# A nanobody against ribosomal silencing factor RsfS

The target is RsfS from a Planctomycetota bacterium, possibly a single domain of the protein. The site lies mostly on helices and mixes hydrophobic patches with polar and charged side chains.

Target sequence: MCQCYCCHSSSNSTSKFRLKATNNKENARALALGLAHEAFRLKGENIRALDVSDFLYITDYFVIITAQSMRQTKAIAEALQITAKELTSSKGVIEGKASSSWLLADFGSVVVHVLTEESREFYDLDVLWDDAEELQLPDAE

Starting nanobody: EVQLVESGGGVVQPGGSLRLSCVASRISFRYQAMAWYRQTPGNQRDWLATILADGSTNYADSVKGRFTVSRDNAKNTVYLQMNSLRPEDTALYYCRDYTPLYWGQGTLVTVSS

Predicted structure:
Amino acid sequence: MCQCYCCHSSSNSTSKFRLKATNNKENARALALGLAHEAFRLKGENIRALDVSDFLYITDYFVIITAQSMRQTKAIAEALQITAKELTSSKGVIEGKASSSWLLADFGSVVVHVLTEESREFYDLDVLWDDAEELQLPDAE
Amino acid sequence: EVQLVESGGGVVQPGGSLRLSCVASRISFRYQAMAWYRQTPGNQRDWLATILADGSTNYADSVKGRFTVSRDNAKNTVYLQMNSLRPEDTALYYCRDYTPLYWGQGTLVTVSS
């Protein structure tokens, strides 16, 4: 059963969100990039950061990360809470069952999806956001 | 290649102050969040402070009120002003760029009489 954060919240006004996001968007971008690079350090794979601010009022960026196992989904999500606290003073909220093949980490301006490869292929999140602008991830090393 | 060069470390008495500098060779510095960490032998690096591109800051509880992070984007430099130093602040101090996982060689701060 898929419960997509974005699907539930899409009915509200987008104009107010966009106006506020302009002032905070540089910080949201830094958060998205910092989270993506931390996931890379933790051996997350196929990492994409997507600018969804033109499509959603509730957040500015998605980060989509493939984990090698259900245990790694939790490990990555928990490590990302540490990075988020350093960048924003908030650990955000992790949603989903422990040892799940799909965890959502909600940091407000950035929402992170950590999925096993099988789940990422099955739910096809990458295609749902095909029109979103993808952030260039800076060189890791 | 990202290079981060820390400097400004030295020996200082308890209660003293030091200002550390970290110069980055990255052309996108003005868009990057930067942080300071420290490390003692046999321990993992401890996060101290982060400064965002817009100048907003976050601090670890252990240094809040004593340490201040700042940045000068024209010089590609981030600073750590350390006041009211204590012997337990003795450590190798590192700056960090959150985008790639690069660490400099650090600058040593020793607080002793």

All structures and binding effects here are computed, and none is measured. Residues are numbered sequentially along each chain, without an antibody numbering scheme.

At the start, the nanobody's CDR2 loop meets target N27, E86, L87 and S89, while CDR3 meets L33, H37, E38, R41, T83, E86 and L87. Framework residues Y37 and W47 also touch target E86. Each candidate is compared with the parent sequence, the best design up to that point. Swaps are always in the nanobody.

## The CDR3 and CDR2 contacts

What does T99I do in CDR3, where the threonine rests against target L33 and H37?

Prediction: The swap is neutral, and the parent sequence stays. Isoleucine keeps L33 and exchanges H37 for G34 and P138. Meanwhile, nanobody T50 loses touch with target L87, and nanobody L52 with target N27, which may cancel any gain.

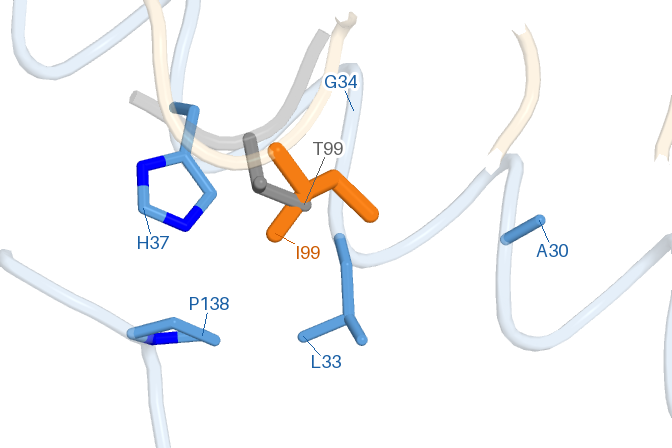
T99I near target L33, G34, H37 and P138, with the old side chain gray, the new one orange and target residues blue. Dashes in these pictures mark polar contacts in a single prediction; only those that persist from model to model count as bonds in the text.

What happens when D54G is paired with T99E? D54 in CDR2 hydrogen-bonds to target N27, and T99 lies against target L33 and H37.

Prediction: Computed binding goes down sharply, and the candidate cannot be placed reliably on the target. A charge beside hydrophobic L33 may be costly, as may the loss of the aspartate's hydrogen bond, but this candidate cannot separate the two.

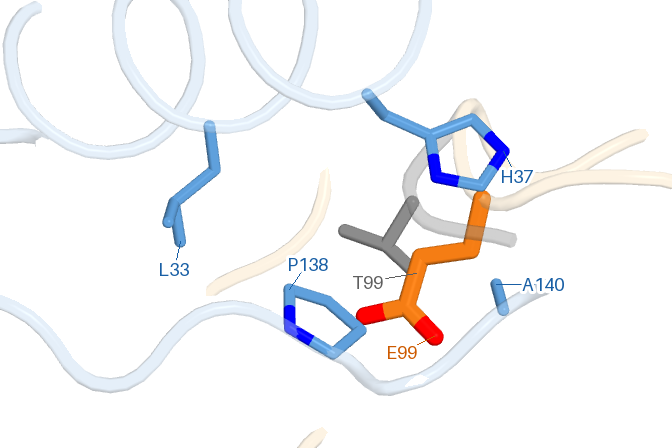
T99E with target L33, H37, P138 and A140.

How do T50K and L52T fare together in CDR2? T50 touches target E86 and L87 and hydrogen-bonds to the E86 backbone, while L52 leans on target N27.

Prediction: The pair is strongly deleterious and leaves no dependable model of the complex. Lysine may be too long for the space beside L87, and threonine offers less packing surface than leucine. Either could be responsible.

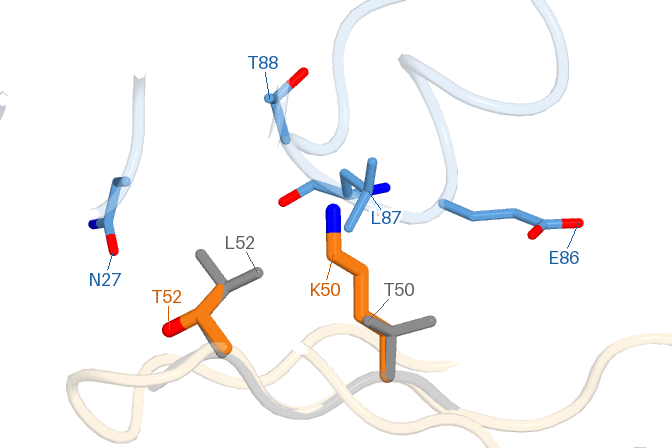
T50K and L52T overlaid on the parent's pose, with target N27, E86, L87 and T88.

What about L52I alone, at the leucine that contacts target N27?

Prediction: Binding is weaker, and the binding arrangement becomes uncertain. Isoleucine has the same size but branches closer to the backbone, so shape probably matters here as well as hydrophobicity.

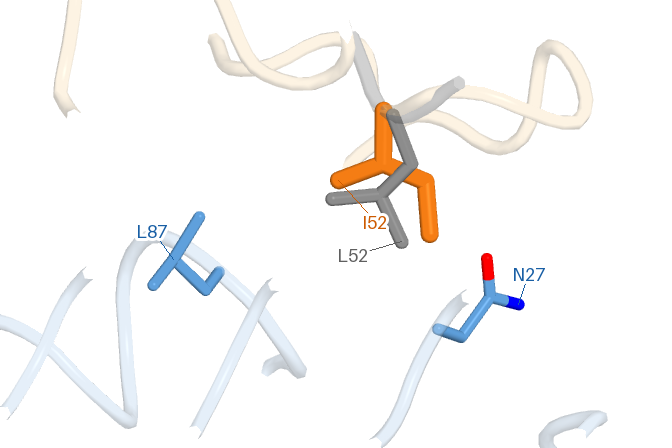
L52I beside target N27 and L87.

What is the effect of N58F? This CDR2 asparagine hydrogen-bonds to the backbone of target E86 and sits against S89.

Prediction: The swap greatly weakens binding, and no convincing complex emerges. A phenyl ring cannot replace the amide's hydrogen bond, which likely leaves the target backbone without a partner.

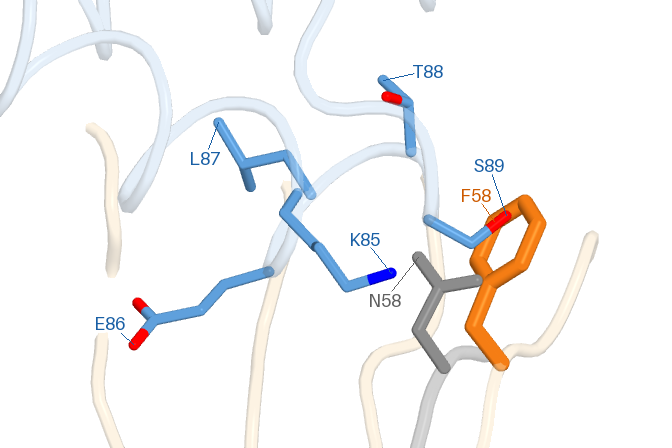
N58F beside target residues K85 to S89.

## CDR1 and the middle of CDR3

Does Q32S matter, at a CDR1 position with no lasting contact with the target?

Prediction: Computed binding is essentially unchanged, and the parent sequence is kept. Serine makes no persistent contact either, so there seems to be little to gain or lose.

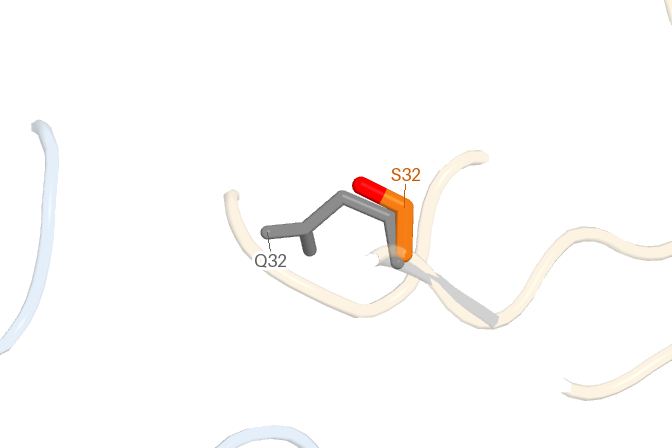
Q32S, with no target residue close enough to be drawn.

What follows from P100Y, where the CDR3 proline only grazes target H37, D139 and A140?

Prediction: The swap is unfavorable, and the nanobody's position on the target is left in doubt. Such light contacts hardly explain the loss. Proline restricts the backbone and may hold its neighbors Y98 and T99 in place.

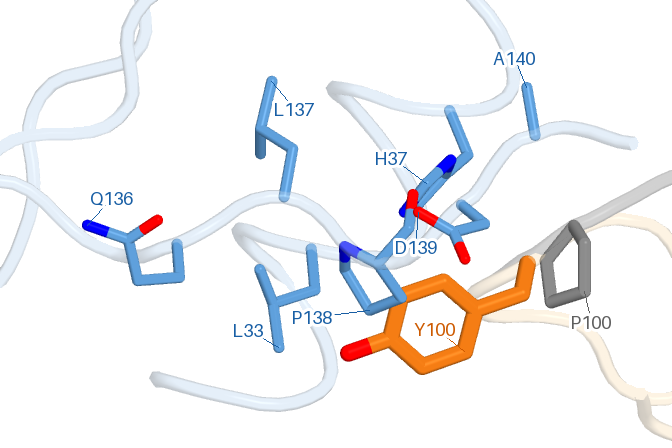
P100Y overlaid on the parent's pose, with target L33, H37 and Q136 to A140.

How does Y98F fare? The CDR3 tyrosine lies against target T83, E86 and L87 and hydrogen-bonds to E86.

Prediction: Binding is far weaker, with no reliable placement of the nanobody. Phenylalanine lacks only the hydroxyl, which points to the hydrogen bond with E86 as an important anchor.

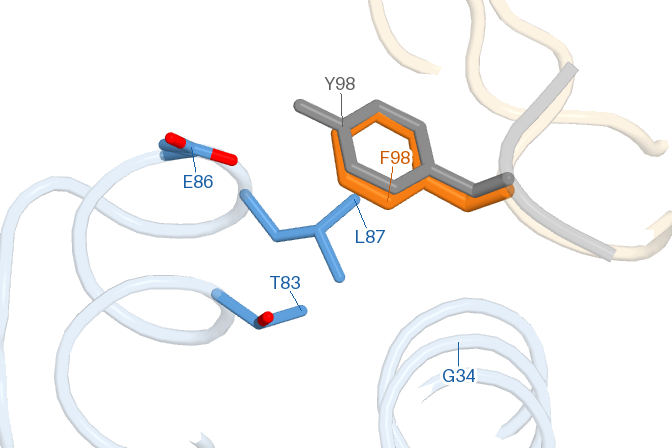
Y98F with target G34, T83, E86 and L87.

And Y98L, at the same tyrosine against target T83, E86 and L87?

Prediction: This too is strongly deleterious and gives no trustworthy complex. Leucine is hydrophobic but has neither ring nor hydroxyl, again suggesting that nonpolar packing alone is insufficient.

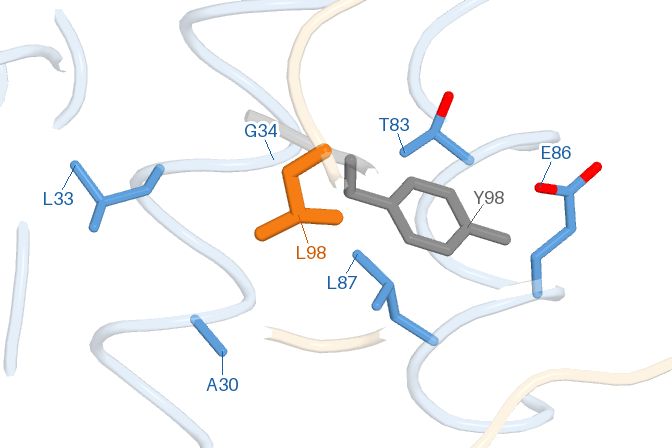
Y98L overlaid on the parent's pose, with target A30, L33, G34, T83, E86 and L87.

## CDR2 between N27 and S89

What does D54G do alongside S56Y? D54 hydrogen-bonds to target N27, and S56 just brushes that residue.

Prediction: Computed binding goes up, and this candidate becomes the parent sequence. G54, G55 and Y56 all hydrogen-bond to N27 through their backbones. Y56 also lies against target T88 and hydrogen-bonds to the T88 backbone and to S89. Elsewhere, nanobody Y31 meets target R29, and T50 stops packing against target E86.

Glycine may let the turn settle around N27 while tyrosine spans the gap to T88 and S89, though neither swap can be credited alone. The result also hints that T99E was the larger liability in the earlier pairing with D54G.

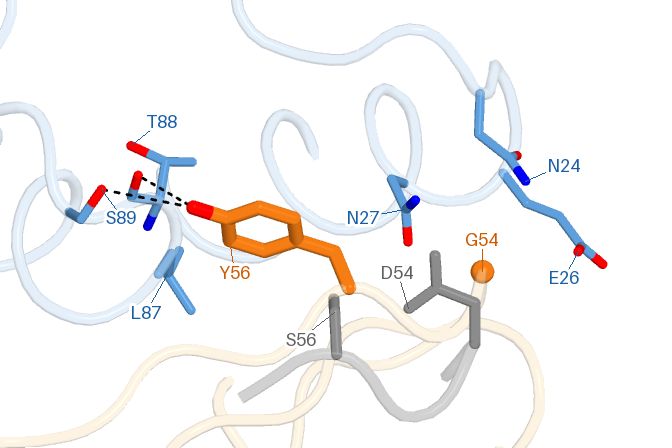
S56Y and D54G with target N24, E26, N27, L87, T88 and S89.

How does the new parent take N58M with P100N? N58 now hydrogen-bonds to the backbones of target K85 and E86 and touches S89, while P100 rests on target D139.

Prediction: The combination is highly unfavorable, and the modelled complex is unreliable. Methionine cannot reproduce the amide's hydrogen bonds, and asparagine lacks proline's rigidity. Both positions have suffered from single swaps, so both may contribute.

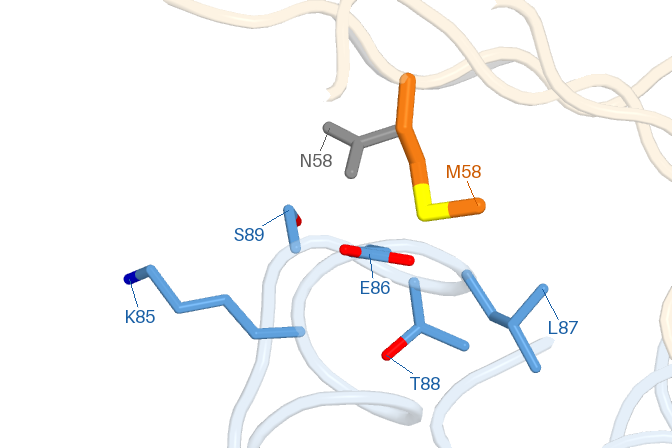
N58M overlaid on the parent's pose, with target K85 to S89.

What comes of T50L, where the threonine hydrogen-bonds to the backbone of target E86 and contacts L87?

Prediction: Binding weakens greatly, and no clear binding mode remains. Leucine removes the hydroxyl and adds bulk. Together with the candidate carrying T50K, this suggests room for only a small side chain, preferably a polar one.

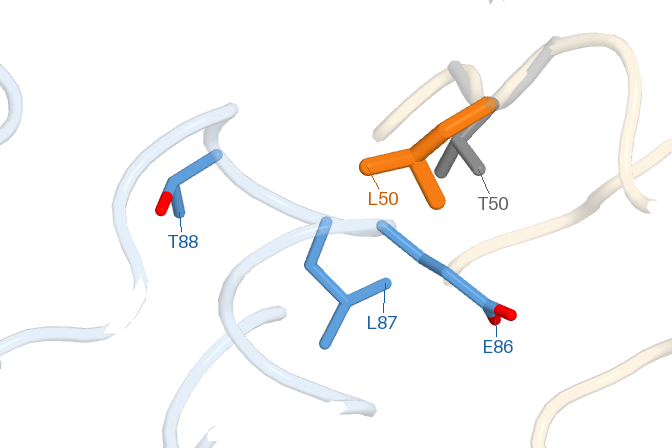
T50L overlaid on the parent's pose, with target E86, L87 and T88.

What does Y56P do? The tyrosine lies on target T88 and hydrogen-bonds to N27, S89 and the T88 backbone.

Prediction: Computed binding falls steeply, and the nanobody finds no well-defined position. Proline lacks the long aromatic side chain and the backbone NH, and it may also distort the turn facing N27.

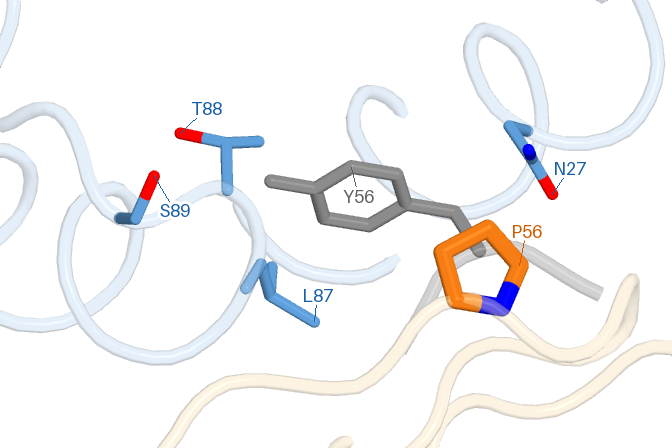
Y56P with target N27, L87, T88 and S89.

## Along CDR3

What happens with Y98S and L101Y together? Y98 touches target T83 and L87 and hydrogen-bonds to E86, while L101 lies against target R41.

Prediction: Binding is much weaker, and the arrangement of the complex is unresolved. Serine has a hydroxyl but is probably too short to reach E86 or cover L87. That fits the other swaps at Y98, although the effect of L101Y cannot be separated out.

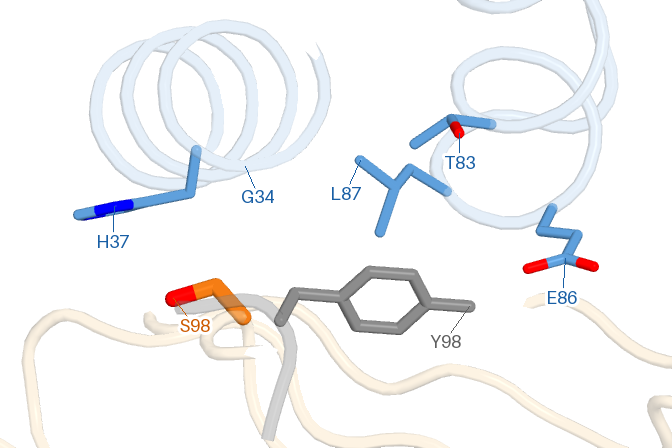
Y98S overlaid on the parent's pose, with target G34, H37, T83, E86 and L87.

Does Y102F change anything, at a tyrosine with no persistent target contact?

Prediction: The swap is neutral and is not carried forward. Phenylalanine also stays clear of the target, so this hydroxyl, unlike that of Y98, appears dispensable.

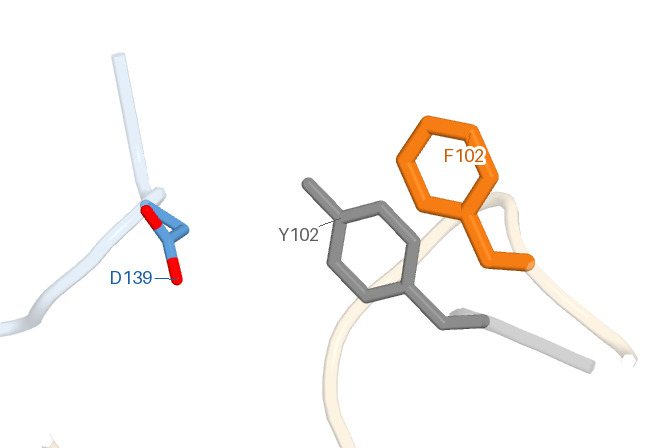
Y102F with target D139.

What is the effect of R96M, where the arginine at the base of CDR3 forms salt bridges with target E38 and E86?

Prediction: The swap strengthens binding, and the candidate becomes the parent sequence. Methionine itself makes no lasting target contact. Nanobody T50 regains its packing on target E86 and Y56 reaches target L87, while Y31 leaves target R29.

The contacts explain this only in part. Salt bridges must repay the cost of stripping water from their charges, and these may have been worth little. A smaller, neutral residue may also let CDR2 settle closer.

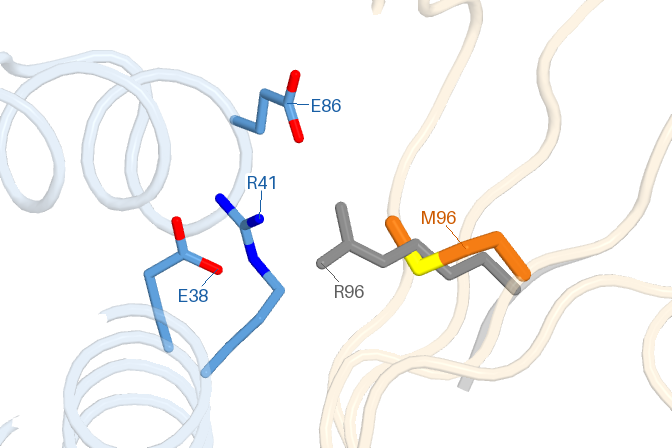
R96M with target E38, R41 and E86.

How does P100I fare, now that the proline makes only a glancing contact with target H37?

Prediction: It is strongly deleterious, and the complex cannot be modelled with confidence. Tyrosine, isoleucine and, in a pair, asparagine all accompany losses here despite their different chemistry. Proline's hold on the loop shape is the likeliest explanation.

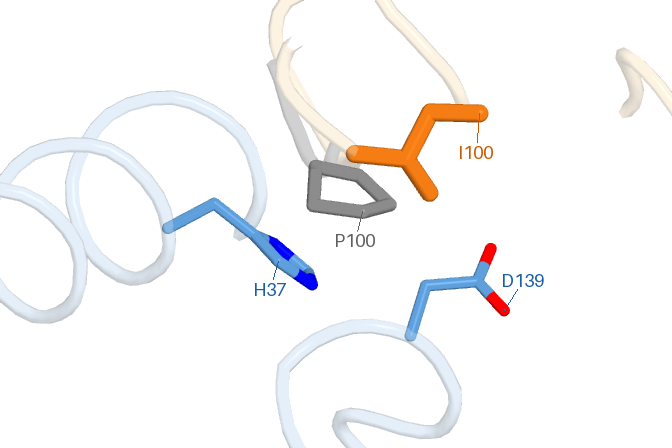
P100I overlaid on the parent's pose, with target H37 and D139.

What does T99I do in the current parent, where the threonine still rests against target L33 and H37?

Prediction: Computed binding goes down, and the parent sequence stays. Isoleucine keeps L33 and H37 and adds G34 and P138, so the contacts do not explain the loss. The same swap is neutral in the starting design, suggesting that its effect depends on the rest of the interface.

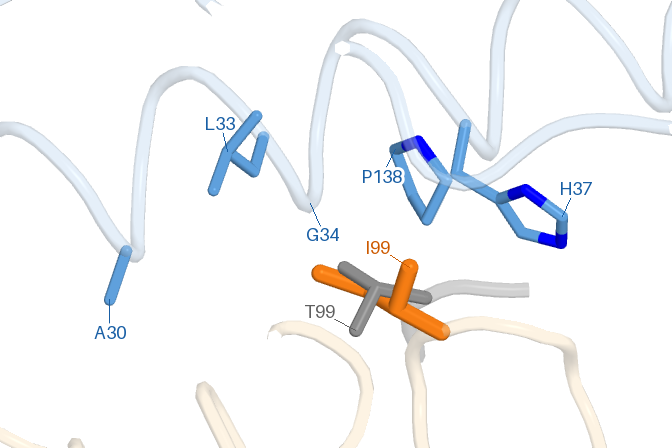
T99I with target A30, L33, G34, H37 and P138.

## The whole interface

The best design carries D54G, S56Y and R96M. Its predicted binding is far stronger than that of the starting nanobody, and its modelled interface is moderately confident.

Final nanobody: EVQLVESGGGVVQPGGSLRLSCVASRISFRYQAMAWYRQTPGNQRDWLATILAGGYTNYADSVKGRFTVSRDNAKNTVYLQMNSLRPEDTALYYCMDYTPLYWGQGTLVTVSS

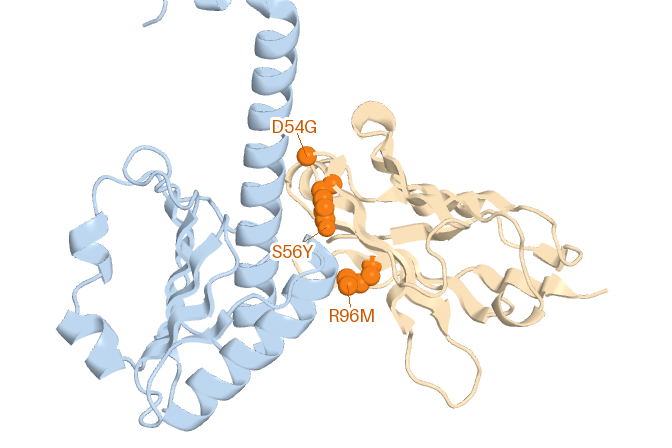
The final complex, with the target pale blue, the nanobody pale orange and the side chains that differ from the start as orange spheres.

Around target E86 and L87, the predictions favor uncharged side chains that combine packing with hydrogen bonding. Nanobody position 98 needs tyrosine's reach and hydroxyl, position 50 suits a small threonine, and position 58 suits an asparagine bonding to the backbones of target K85 and E86. Framework Y37 and W47, neither of them varied, complete the surroundings of E86.

At target N27, the predictions favor a CDR2 turn that bonds through its backbone, with G54 and with Y56 extending to target L87, T88 and S89. Leucine at 52 covers target N27 and A30. In CDR3, they favor keeping T99 against target L33 and H37, keeping P100, and placing neutral methionine instead of arginine at 96.

The changes to avoid, by these predictions, are larger residues at 50, isoleucine at 52, proline at 56, hydrophobic residues at 58, replacements for Y98 or P100, and probably a negative charge at 99. Extra contacts or salt bridges do not by themselves mean stronger computed binding.